# Nanobody mutants against a Streptomyces DUF2087 domain-containing protein

The target is a DUF2087 domain-containing protein from Streptomyces, possibly a single domain of it.

Target sequence: MLWRFSEGEGEMTEKPLTHKQALAAVIQALGGTWDTERAVLALRVAGYRPADDEAAGKEARRNLRELAQDGVIVRPDPDQAVYRPA

Starting nanobody, numbered sequentially along the chain: QVQLQESGGGLVQAGGSLRLSCAASGSISNILATGWYRQAPGKEREFVATIDSGGRTNYADSVKGRFTISRDNAKNTVYLQMNSLKPEDTAVYYCAVAQMRSGDYFSFRLYWGQGTQVTVSS

Predicted complex (target, then binder):
Amino acid sequence: MLWRFSEGEGEMTEKPLTHKQALAAVIQALGGTWDTERAVLALRVAGYRPADDEAAGKEARRNLRELAQDGVIVRPDPDQAVYRPA
Amino acid sequence: QVQLQESGGGLVQAGGSLRLSCAASGSISNILATGWYRQAPGKEREFVATIDSGGRTNYADSVKGRFTISRDNAKNTVYLQMNSLKPEDTAVYYCAVAQMRSGDYFSFRLYWGQGTQVTVSS
């Protein structure tokens, strides 16, 4: 049960990332279910500073739809704006 | 760099409970989320639970209602309370932290602990 250093490395070669690319990476890494609110939080933690909550929501929804169109995430219930990794 | 220390694993009878701890230290700013993942022998690592910086939680369907993730900000520690344990919960449990770097561009890092064994006997 010995403590070990975590394996993690940030590189300049992975920068810059678009909101879409950053969100894809985070969703694939963390898993689980993703809605607009969760996506907004991820973008804000990454430094996104929207003019207001409406702008934040629009940006997050746009990126989630595009990722679903790309096949990176799936939307199991078309009546709910909730996604999960493909 | 972020360092993670897991503890609390062990052997428990089916129906029992365990509480896992994940203590984070080092450069712990800009944390998006902390989570628990597990890997049983011969299986891929799977998502169990996350808690984000705003306190919102997310659970795998297989553990909803039985497991609870929580955070103590004063101790920089995240817990996984596991109740009603089943043999199917037997796995190595890993803590992971997603850190977002601030700057002109988005990037993130995922840090992992070394894992703690949970064994649920029937």
């Amino acid at each position: 049960m010995l403590w070990r250093f975590s394996e993690g490395e940030g590189e300049m070669t992975e920068k810059p990332l678009t909101h879409k690319q950053a969100l894809a990476a985070v969703i694939q890494a963390l898993g689980g279910t993703w809605d607009t609110e969760r996506a907004v939080l991820a973008l804000r933690v990454a430094g996104y500073r929207p003019a207001d909550d409406e702008a934040a929501g629009k940006e997050a929804r746009r990126n989630l739809r595009e990722l679903a169109q790309d096949g990176v995430i799936v939307r199991p219930d078309p009546d709910q704006a909730v996604y999960r990794p493909a | 760099q972020v360092q993670l220390q897991e503890s609390g694993g062990g052997l428990v009878q089916a129906g029992g409970s365990l509480r896992l701890s994940c203590a984070a230290s080092g450069s712990i700013s800009n944390i998006l989320a902390t989570g628990w993942y597990r890997q049983a022998p011969g299986k891929e690592r799977e998502f169990v639970a996350t808690i984000d910086s705003g306190g919102r939680t997310n659970y795998a369907d297989s553990v909803k209602g039985r497991f609870t993730i929580s955070r103590d900000n004063a101790k920089n520690t995240v817990y996984l309370q596991m109740n009603s344990l089943k043999p199917e919960d037997t796995a190595v449990y890993y803590c992971a932290v997603a850190q977002m770097r601030s700057g002109d561009y988005f990037s993130f890092r995922l840090y992992w602990g070394q894992g703690t064994q949970v064994t649920v006997s029937s």

All structures and effects on binding here are a prediction model's best guesses, and none has been measured.

## R56→N / R109→Y

The starting nanobody is the first baseline. Its R56, in CDR2, forms salt bridges with target D35 and E37, while R109, in CDR3, brushes target E9, G10 and E11. Should the binder carry R56→N / R109→Y, its affinity is predicted to fall.

N56 only grazes target E37, and Y109 grazes M12. Removing positive charge near acidic residues may be the cost. The baseline stays.

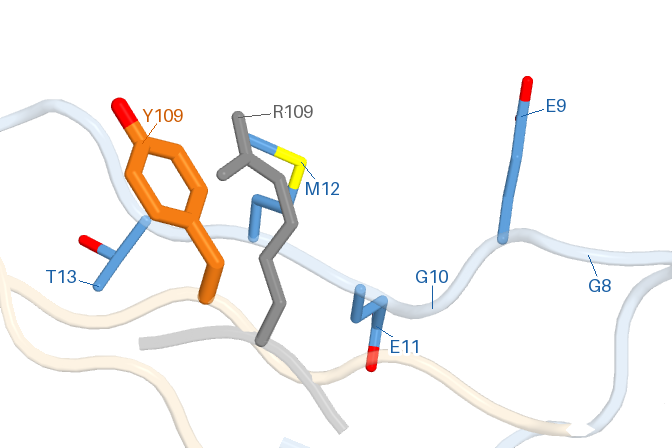
R109→Y beside target residues G8 to T13, with the old side chain gray, the new one orange and the target's residues blue. Each close-up shows one of several predicted models, with close polar atoms joined by dashes; a bond that most other predictions lack is treated as absent in the text.

## I31→A / Y105→K

Binder I31, in CDR1, has no stable target contact, and Y105, in CDR3, lightly touches target K15, P16 and L17. Predicted binding after I31→A / Y105→K is worse than that of the baseline.

Neither new residue holds a contact, though binder R109 now rests against target E11. Lysine may suit the nonpolar P16 and L17 less than a ring does, but such faint contacts explain little. Both mutations are dropped.

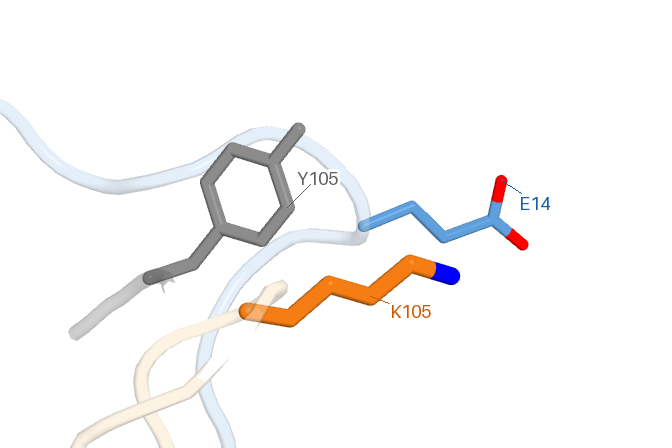
Y105→K near target E14, with the old binder laid onto the new pose.

## L32→F / Y105→L

Binder L32, in CDR1, sits against the target's helical residues V26, L41, A42 and V45, while Y105 skims target K15 to L17. On this prediction, L32→F / Y105→L would make binding stronger.

F32 keeps the leucine's partners and also reaches target L30 and W34. L105 settles against target P16, and binder N58 loses touch with target R38. The larger ring probably fills the hydrophobic patch better, although either mutation could contribute. This mutant becomes the baseline.

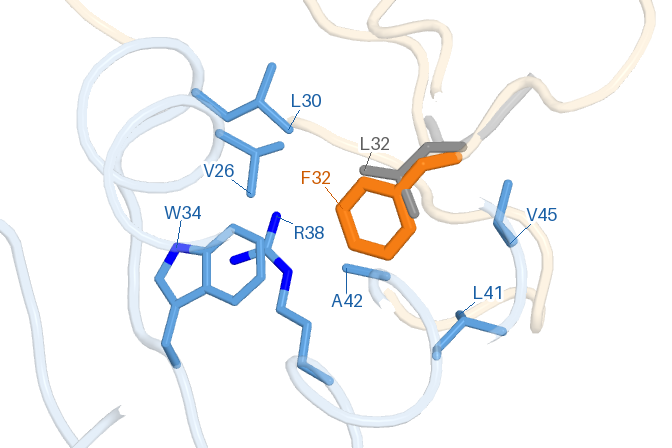
L32→F among target V26, L30, W34, R38, L41, A42 and V45.

## N58→I / A98→G

Binder N58, in CDR2, touches target G32 and hydrogen-bonds to T33, including its backbone. A98, in CDR3, lies against target L30. With N58→I / A98→G, affinity is expected to drop.

I58 still meets G32, but its side chain cannot form hydrogen bonds. G98 hardly reaches L30, which binder F108 now contacts. The lost polar bonds or the missing methyl group could each be responsible, and the baseline is unchanged.

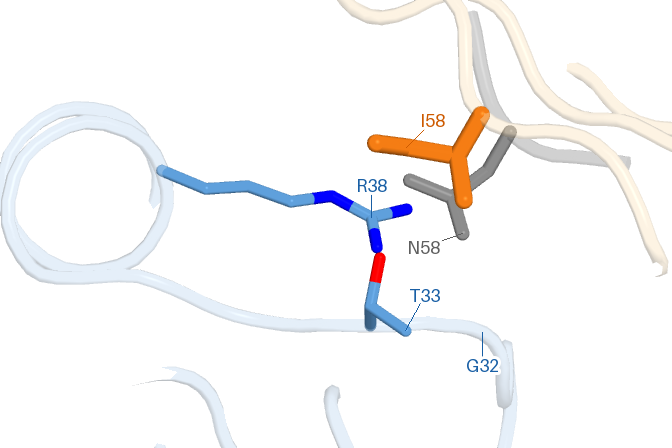
N58→I beside target G32, T33 and R38.

## F32→I / L110→P

Binder F32 nestles among target V26, L30, W34, L41, A42 and V45, and L110, in CDR3, grazes target A29 and L30. Modelled binding after F32→I / L110→P is far worse than the baseline's.

The model cannot place this mutant reliably, so its contacts are unknown. Branched isoleucine may fit the patch poorly, or proline may distort the base of CDR3. Neither is kept.

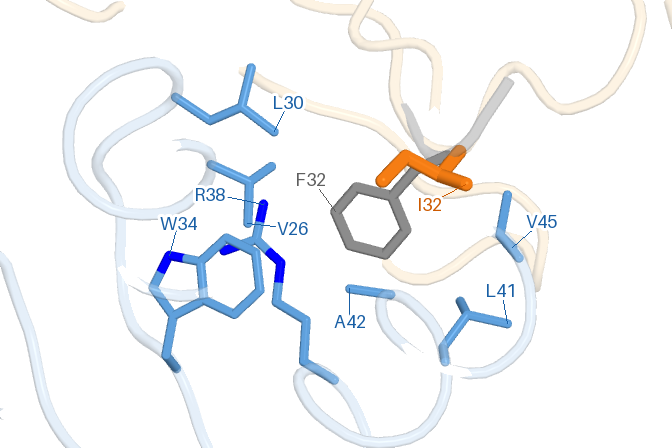
F32→I with target V26, L30, W34, L41, A42 and V45, the mutant laid onto the earlier design's pose.

## G54→D

Binder G54, in CDR2, makes only slight contact with target L41. On this prediction, G54→D would strengthen binding.

D54 rests against L41, while binder D52 gives up L41 and forms a salt bridge with target R38. These gains apparently outweigh placing a negative charge close to target E37. The improvement belongs to this lone mutation, though part of it may act through a neighbour. D54 joins the baseline.

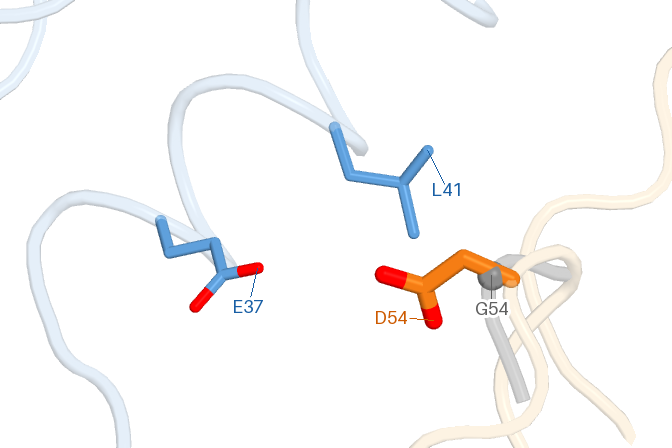
G54→D beside target E37 and L41.

## M100→F / L105→F

In CDR3, binder M100 touches target V26, V45 and A46, and L105 has no lasting contact in the current baseline. Should the binder carry M100→F / L105→F, its predicted affinity rises.

F100 keeps those partners and adds target A22 and A42, whereas F105 just skims P16 and A46. Small alanines plausibly leave room for a flat ring, which points to F100, although the two mutations are not separated. Both are carried forward.

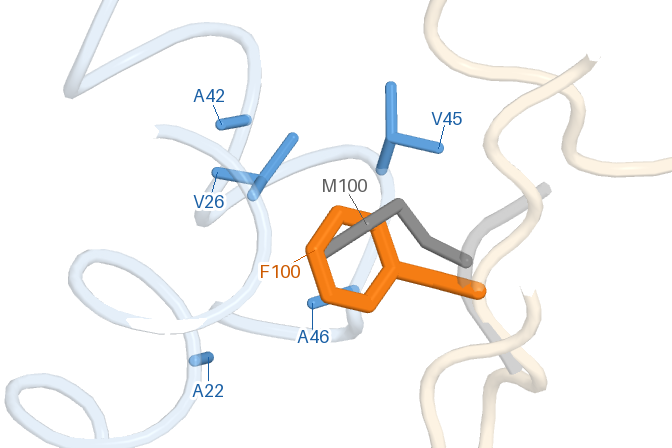
M100→F among target A22, V26, A42, V45 and A46.

## R56→N / R109→Y

In the present baseline, binder R56 forms a salt bridge with target D35, and R109 forms one with target E14. Predicted binding after R56→N / R109→Y is on par with the baseline's.

The pose shifts, leaving N56 faintly touching target E37 and Y109 faintly touching E9 and G10. The same pair was unfavorable in the starting design, so the value of these arginines seems to depend on the rest of the interface. The baseline keeps them.

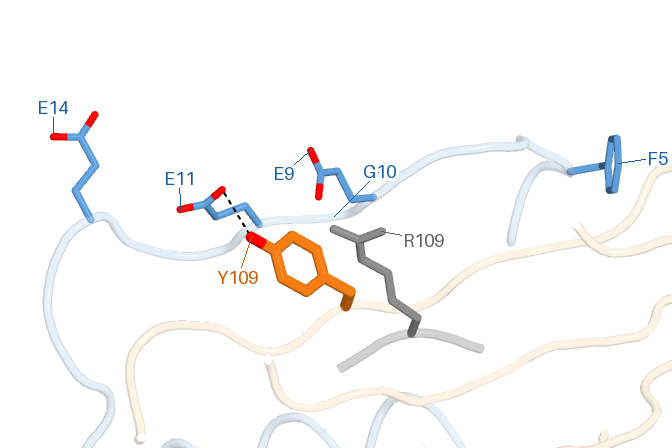
R109→Y near target F5, E9, G10, E11 and E14.

## R101→V / F108→Y

Both sites are in CDR3, where R101 has no stable target contact and F108 covers target A25, V26 and A29. On this prediction, R101→V / F108→Y would weaken binding.

V101 makes no lasting contact either, and Y108 retains A25 and V26 but loses A29. A hydroxyl may be unwelcome on this nonpolar helix face, or valine may alter the loop's shape. The mutant is set aside.

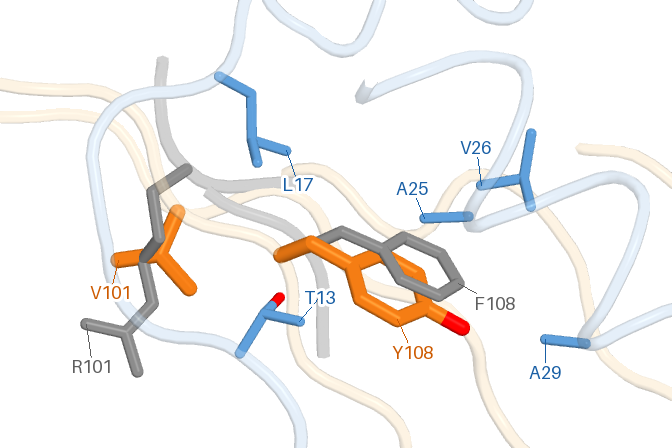
F108→Y / R101→V with target T13, L17, A25, V26 and A29, the old binder laid onto the new pose.

## F105→T / F106→L

Binder F105 skims target P16 and A46, while its CDR3 neighbour F106 lies against target L17, H19, A46, G47 and Y48. With F105→T / F106→L, affinity is expected to hold steady.

T105 meets target P16. L106 touches target L17, A22 and A46 and makes a backbone-to-backbone hydrogen bond with L17. The new contacts may offset the lost rings in this pose. Both phenylalanines stay in the baseline.

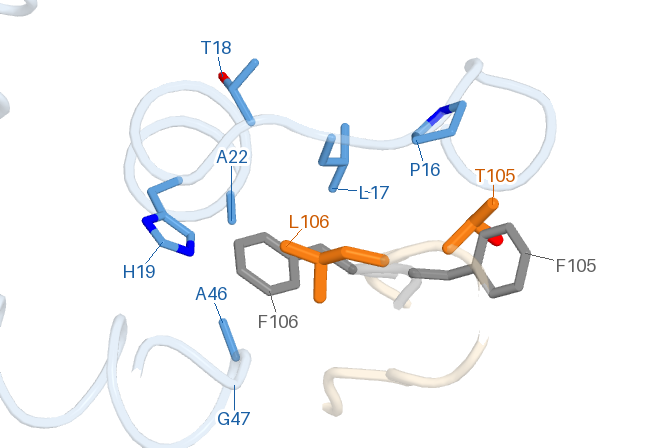
F106→L / F105→T beside target P16, L17, H19, A22, A46 and G47.

## F32→Y / N58→T

Binder F32 occupies the patch of target V26, L30, W34, L41, A42 and V45, and N58 hydrogen-bonds to the backbone of target T33. Computed binding after F32→Y / N58→T is much worse than the baseline's.

Y32 has the same partners, but the pose moves and T58 merely grazes target R38. Binder D52 trades its R38 salt bridge for contact with target L41, and binder R56 pairs with target E37. Burying a hydroxyl among hydrophobic residues is a plausible cost, as are the lost polar bonds. Both mutations are discarded.

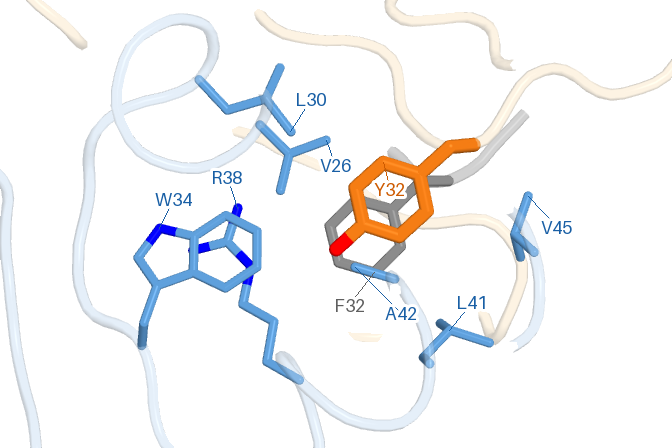
F32→Y among target V26, L30, W34, R38, L41, A42 and V45.

## D52→S / F100→Y

Binder D52, in CDR2, forms a salt bridge with target R38, and F100 contacts target A22, V26, A42, V45 and A46. On this prediction, D52→S / F100→Y would make binding weaker.

S52 only brushes target R38 and L41, while binder N58 gains contact with R38. Y100 keeps the ring's partners and hydrogen-bonds to the backbone of A22. That bond may not repay the lost charge pair or the burial of a polar group. The baseline stands.

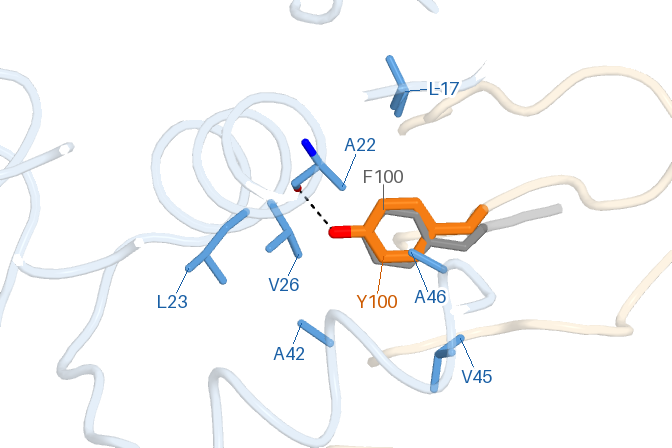
F100→Y among target A22, V26, A42, V45 and A46.

## S102→G / S107→D

In CDR3, binder S102 has no stable target contact and S107 lightly touches target L17. Should the binder carry S102→G / S107→D, its affinity is predicted to rise.

G102 and D107 touch no more than the serines do, but the pose shifts. Binder D104 gains a backbone-to-backbone hydrogen bond with target A46, and binder F105 now lies against target L17 and H19. The benefit seems indirect, perhaps because glycine lets the loop turn differently, though D107 could matter too. This mutant is the new baseline.

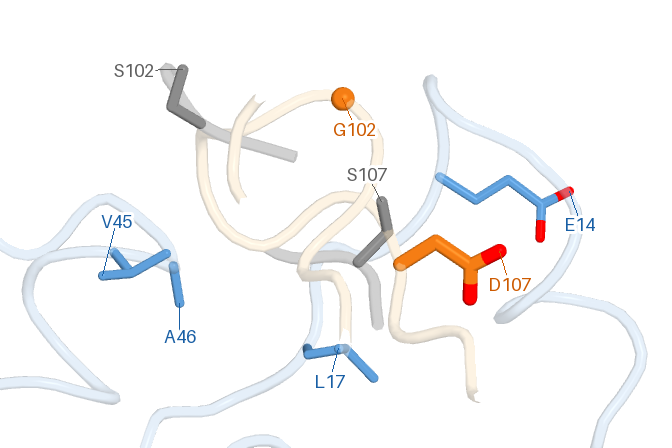
S107→D / S102→G near target E14, L17, V45 and A46.

## D54→I / N58→K

Binder D54 rests on target L41, and N58 now only skims target T33 and R38. Predicted binding after D54→I / N58→K is worse than that of the baseline.

I54 still touches L41, and K58 lies against R38, bringing positive charges together. Binder D52 again swaps its R38 salt bridge for contact with L41, while binder R56 pairs with target E37. The reversal at D52 fits the idea that D54 supports that bridge, but K58 could also disrupt it. Neither mutation is kept.

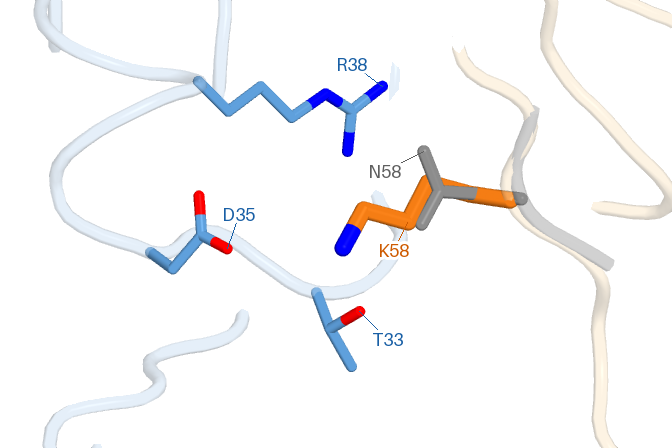
N58→K beside target T33, D35 and R38.

## F100→M / D107→L

Binder F100 spans target A22, V26, A42, V45 and A46, while D107 grazes target L17. On this prediction, F100→M / D107→L would loosen binding.

M100 loses A22 and V45, and L107 meets target R4 in a shifted pose. Binder D104 loses its backbone bond to target A46, and binder F105 loses its backbone bond and packing with L17. Binder G102 bonds to A46 instead, and F106 takes up target L17 and A22. This arrangement seems a poorer fit, and the baseline is retained.

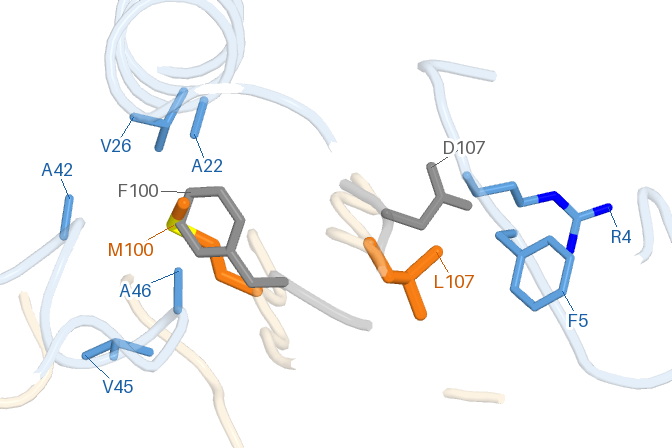
F100→M / D107→L with target R4, F5, A22, V26, A42, V45 and A46.

## D52→E / F105→L

Binder D52 pairs with target R38. F105 now makes backbone hydrogen bonds with target L17 and A46 and contacts L17, H19, A22, L43, A46, G47 and Y48. With D52→E / F105→L, affinity is expected to fall sharply.

E52 keeps the salt bridge and presses against R38. L105 keeps the backbone bonds but otherwise touches only A46. The pose shifts, and binder D104 loses its bond to A46. Leucine is acceptable at 105 in an earlier baseline, so the ring probably matters once the loop seats it here, though the longer E52 may also displace the binder. The mutant is dropped.

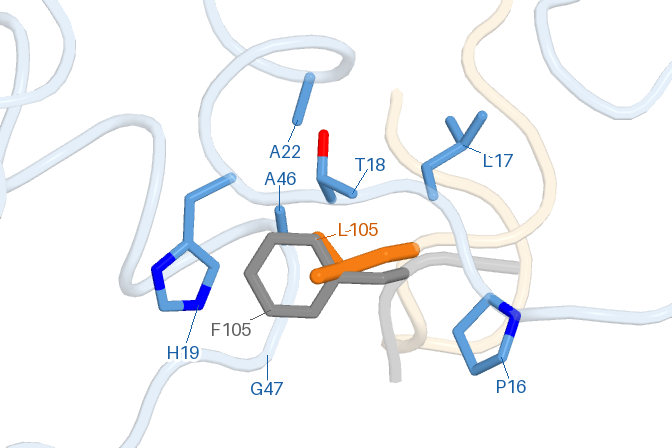
F105→L beside target P16, L17, H19, A22, A46 and G47.

## G103→Y / F105→I

Binder G103, in CDR3, grazes target A46, and F105 sits between target L17, H19 and A22 on one side and L43 and A46 to Y48 on the other. Modelled binding after G103→Y / F105→I is worse than the baseline's.

Y103 finds no stable partner, and I105 touches only A46, without its backbone bonds. Binder D104 loses its A46 bond, and F100 loses target A22 and A42. Binder N58, F108 and W112 gain contacts with target T33, W3 and F5 respectively, apparently too little compensation. Losing either the ring or the flexible glycine could unseat the loop. The baseline stays.

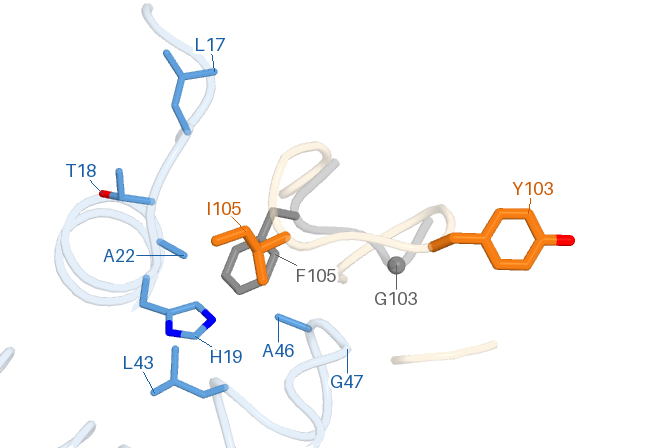
F105→I / G103→Y beside target L17, H19, A22, L43, A46 and G47.

## F32→M / R56→K

Binder F32 contacts target V26, L30, W34, L41, A42 and V45, and R56 forms a salt bridge with target D35. On this prediction, F32→M / R56→K would leave binding about the same.

M32 retains every partner except L30, which binder A33 picks up, and K56 only brushes target E37. Binder D52 gains contact with target L41, and N58 bonds to the backbone of target T33. Flexible, nonpolar methionine seems an adequate substitute, and the R56 bridge again looks dispensable. The baseline is unchanged.

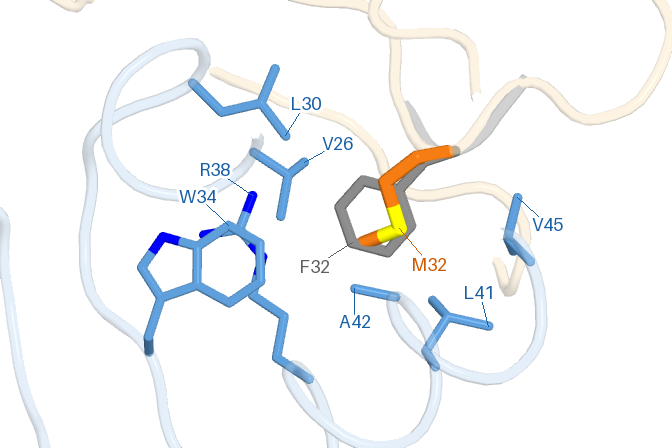
F32→M among target V26, L30, W34, R38, L41, A42 and V45.

## The resulting design

The best design overall carries L32→F / G54→D / M100→F / S102→G / Y105→F / S107→D. Its predicted binding is far better than the starting nanobody's, and its interface is modelled with confidence.

Final sequence: QVQLQESGGGLVQAGGSLRLSCAASGSISNIFATGWYRQAPGKEREFVATIDSDGRTNYADSVKGRFTISRDNAKNTVYLQMNSLKPEDTAVYYCAVAQFRGGDFFDFRLYWGQGTQVTVSS

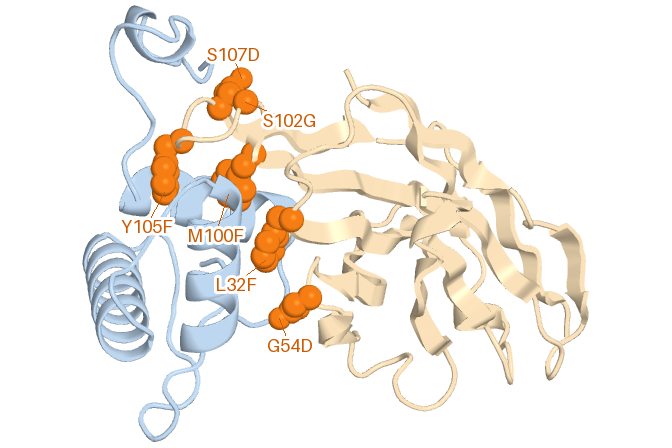
The whole final complex, with the target pale blue, the binder pale orange and side chains that differ from the start as orange spheres.

## What the target wants from a binder

The predictions favor large nonpolar side chains against the target's helices. Binder position 32 covers target V26, L30, W34, L41, A42 and V45 with phenylalanine, or apparently methionine. F100 spans target A22, V26, A42, V45 and A46, and F108 covers A25, V26 and A29. Binder A98 and L110 add contacts with target L30 and A29 respectively.

They also favor a CDR3, here containing G102 and D107, that seats F105 between target L17, H19 and Y48 and offers backbone hydrogen bonds to L17 and A46. At the polar edge, the preferred arrangement has binder D52 and T50 engaging target R38, with D54 against L41. Framework Y37 and F47 meet target L30 and G32 but are never varied. The binder's R56 bridge to target D35 appears less important.

The predictions disfavor mutants with tyrosine at binder positions 32, 100 or 108, replacements for D52 or N58, a smaller residue in place of the seated F105, or the F32→I / L110→P combination. Each of these appears only in a paired mutation, so its individual cost remains an inference.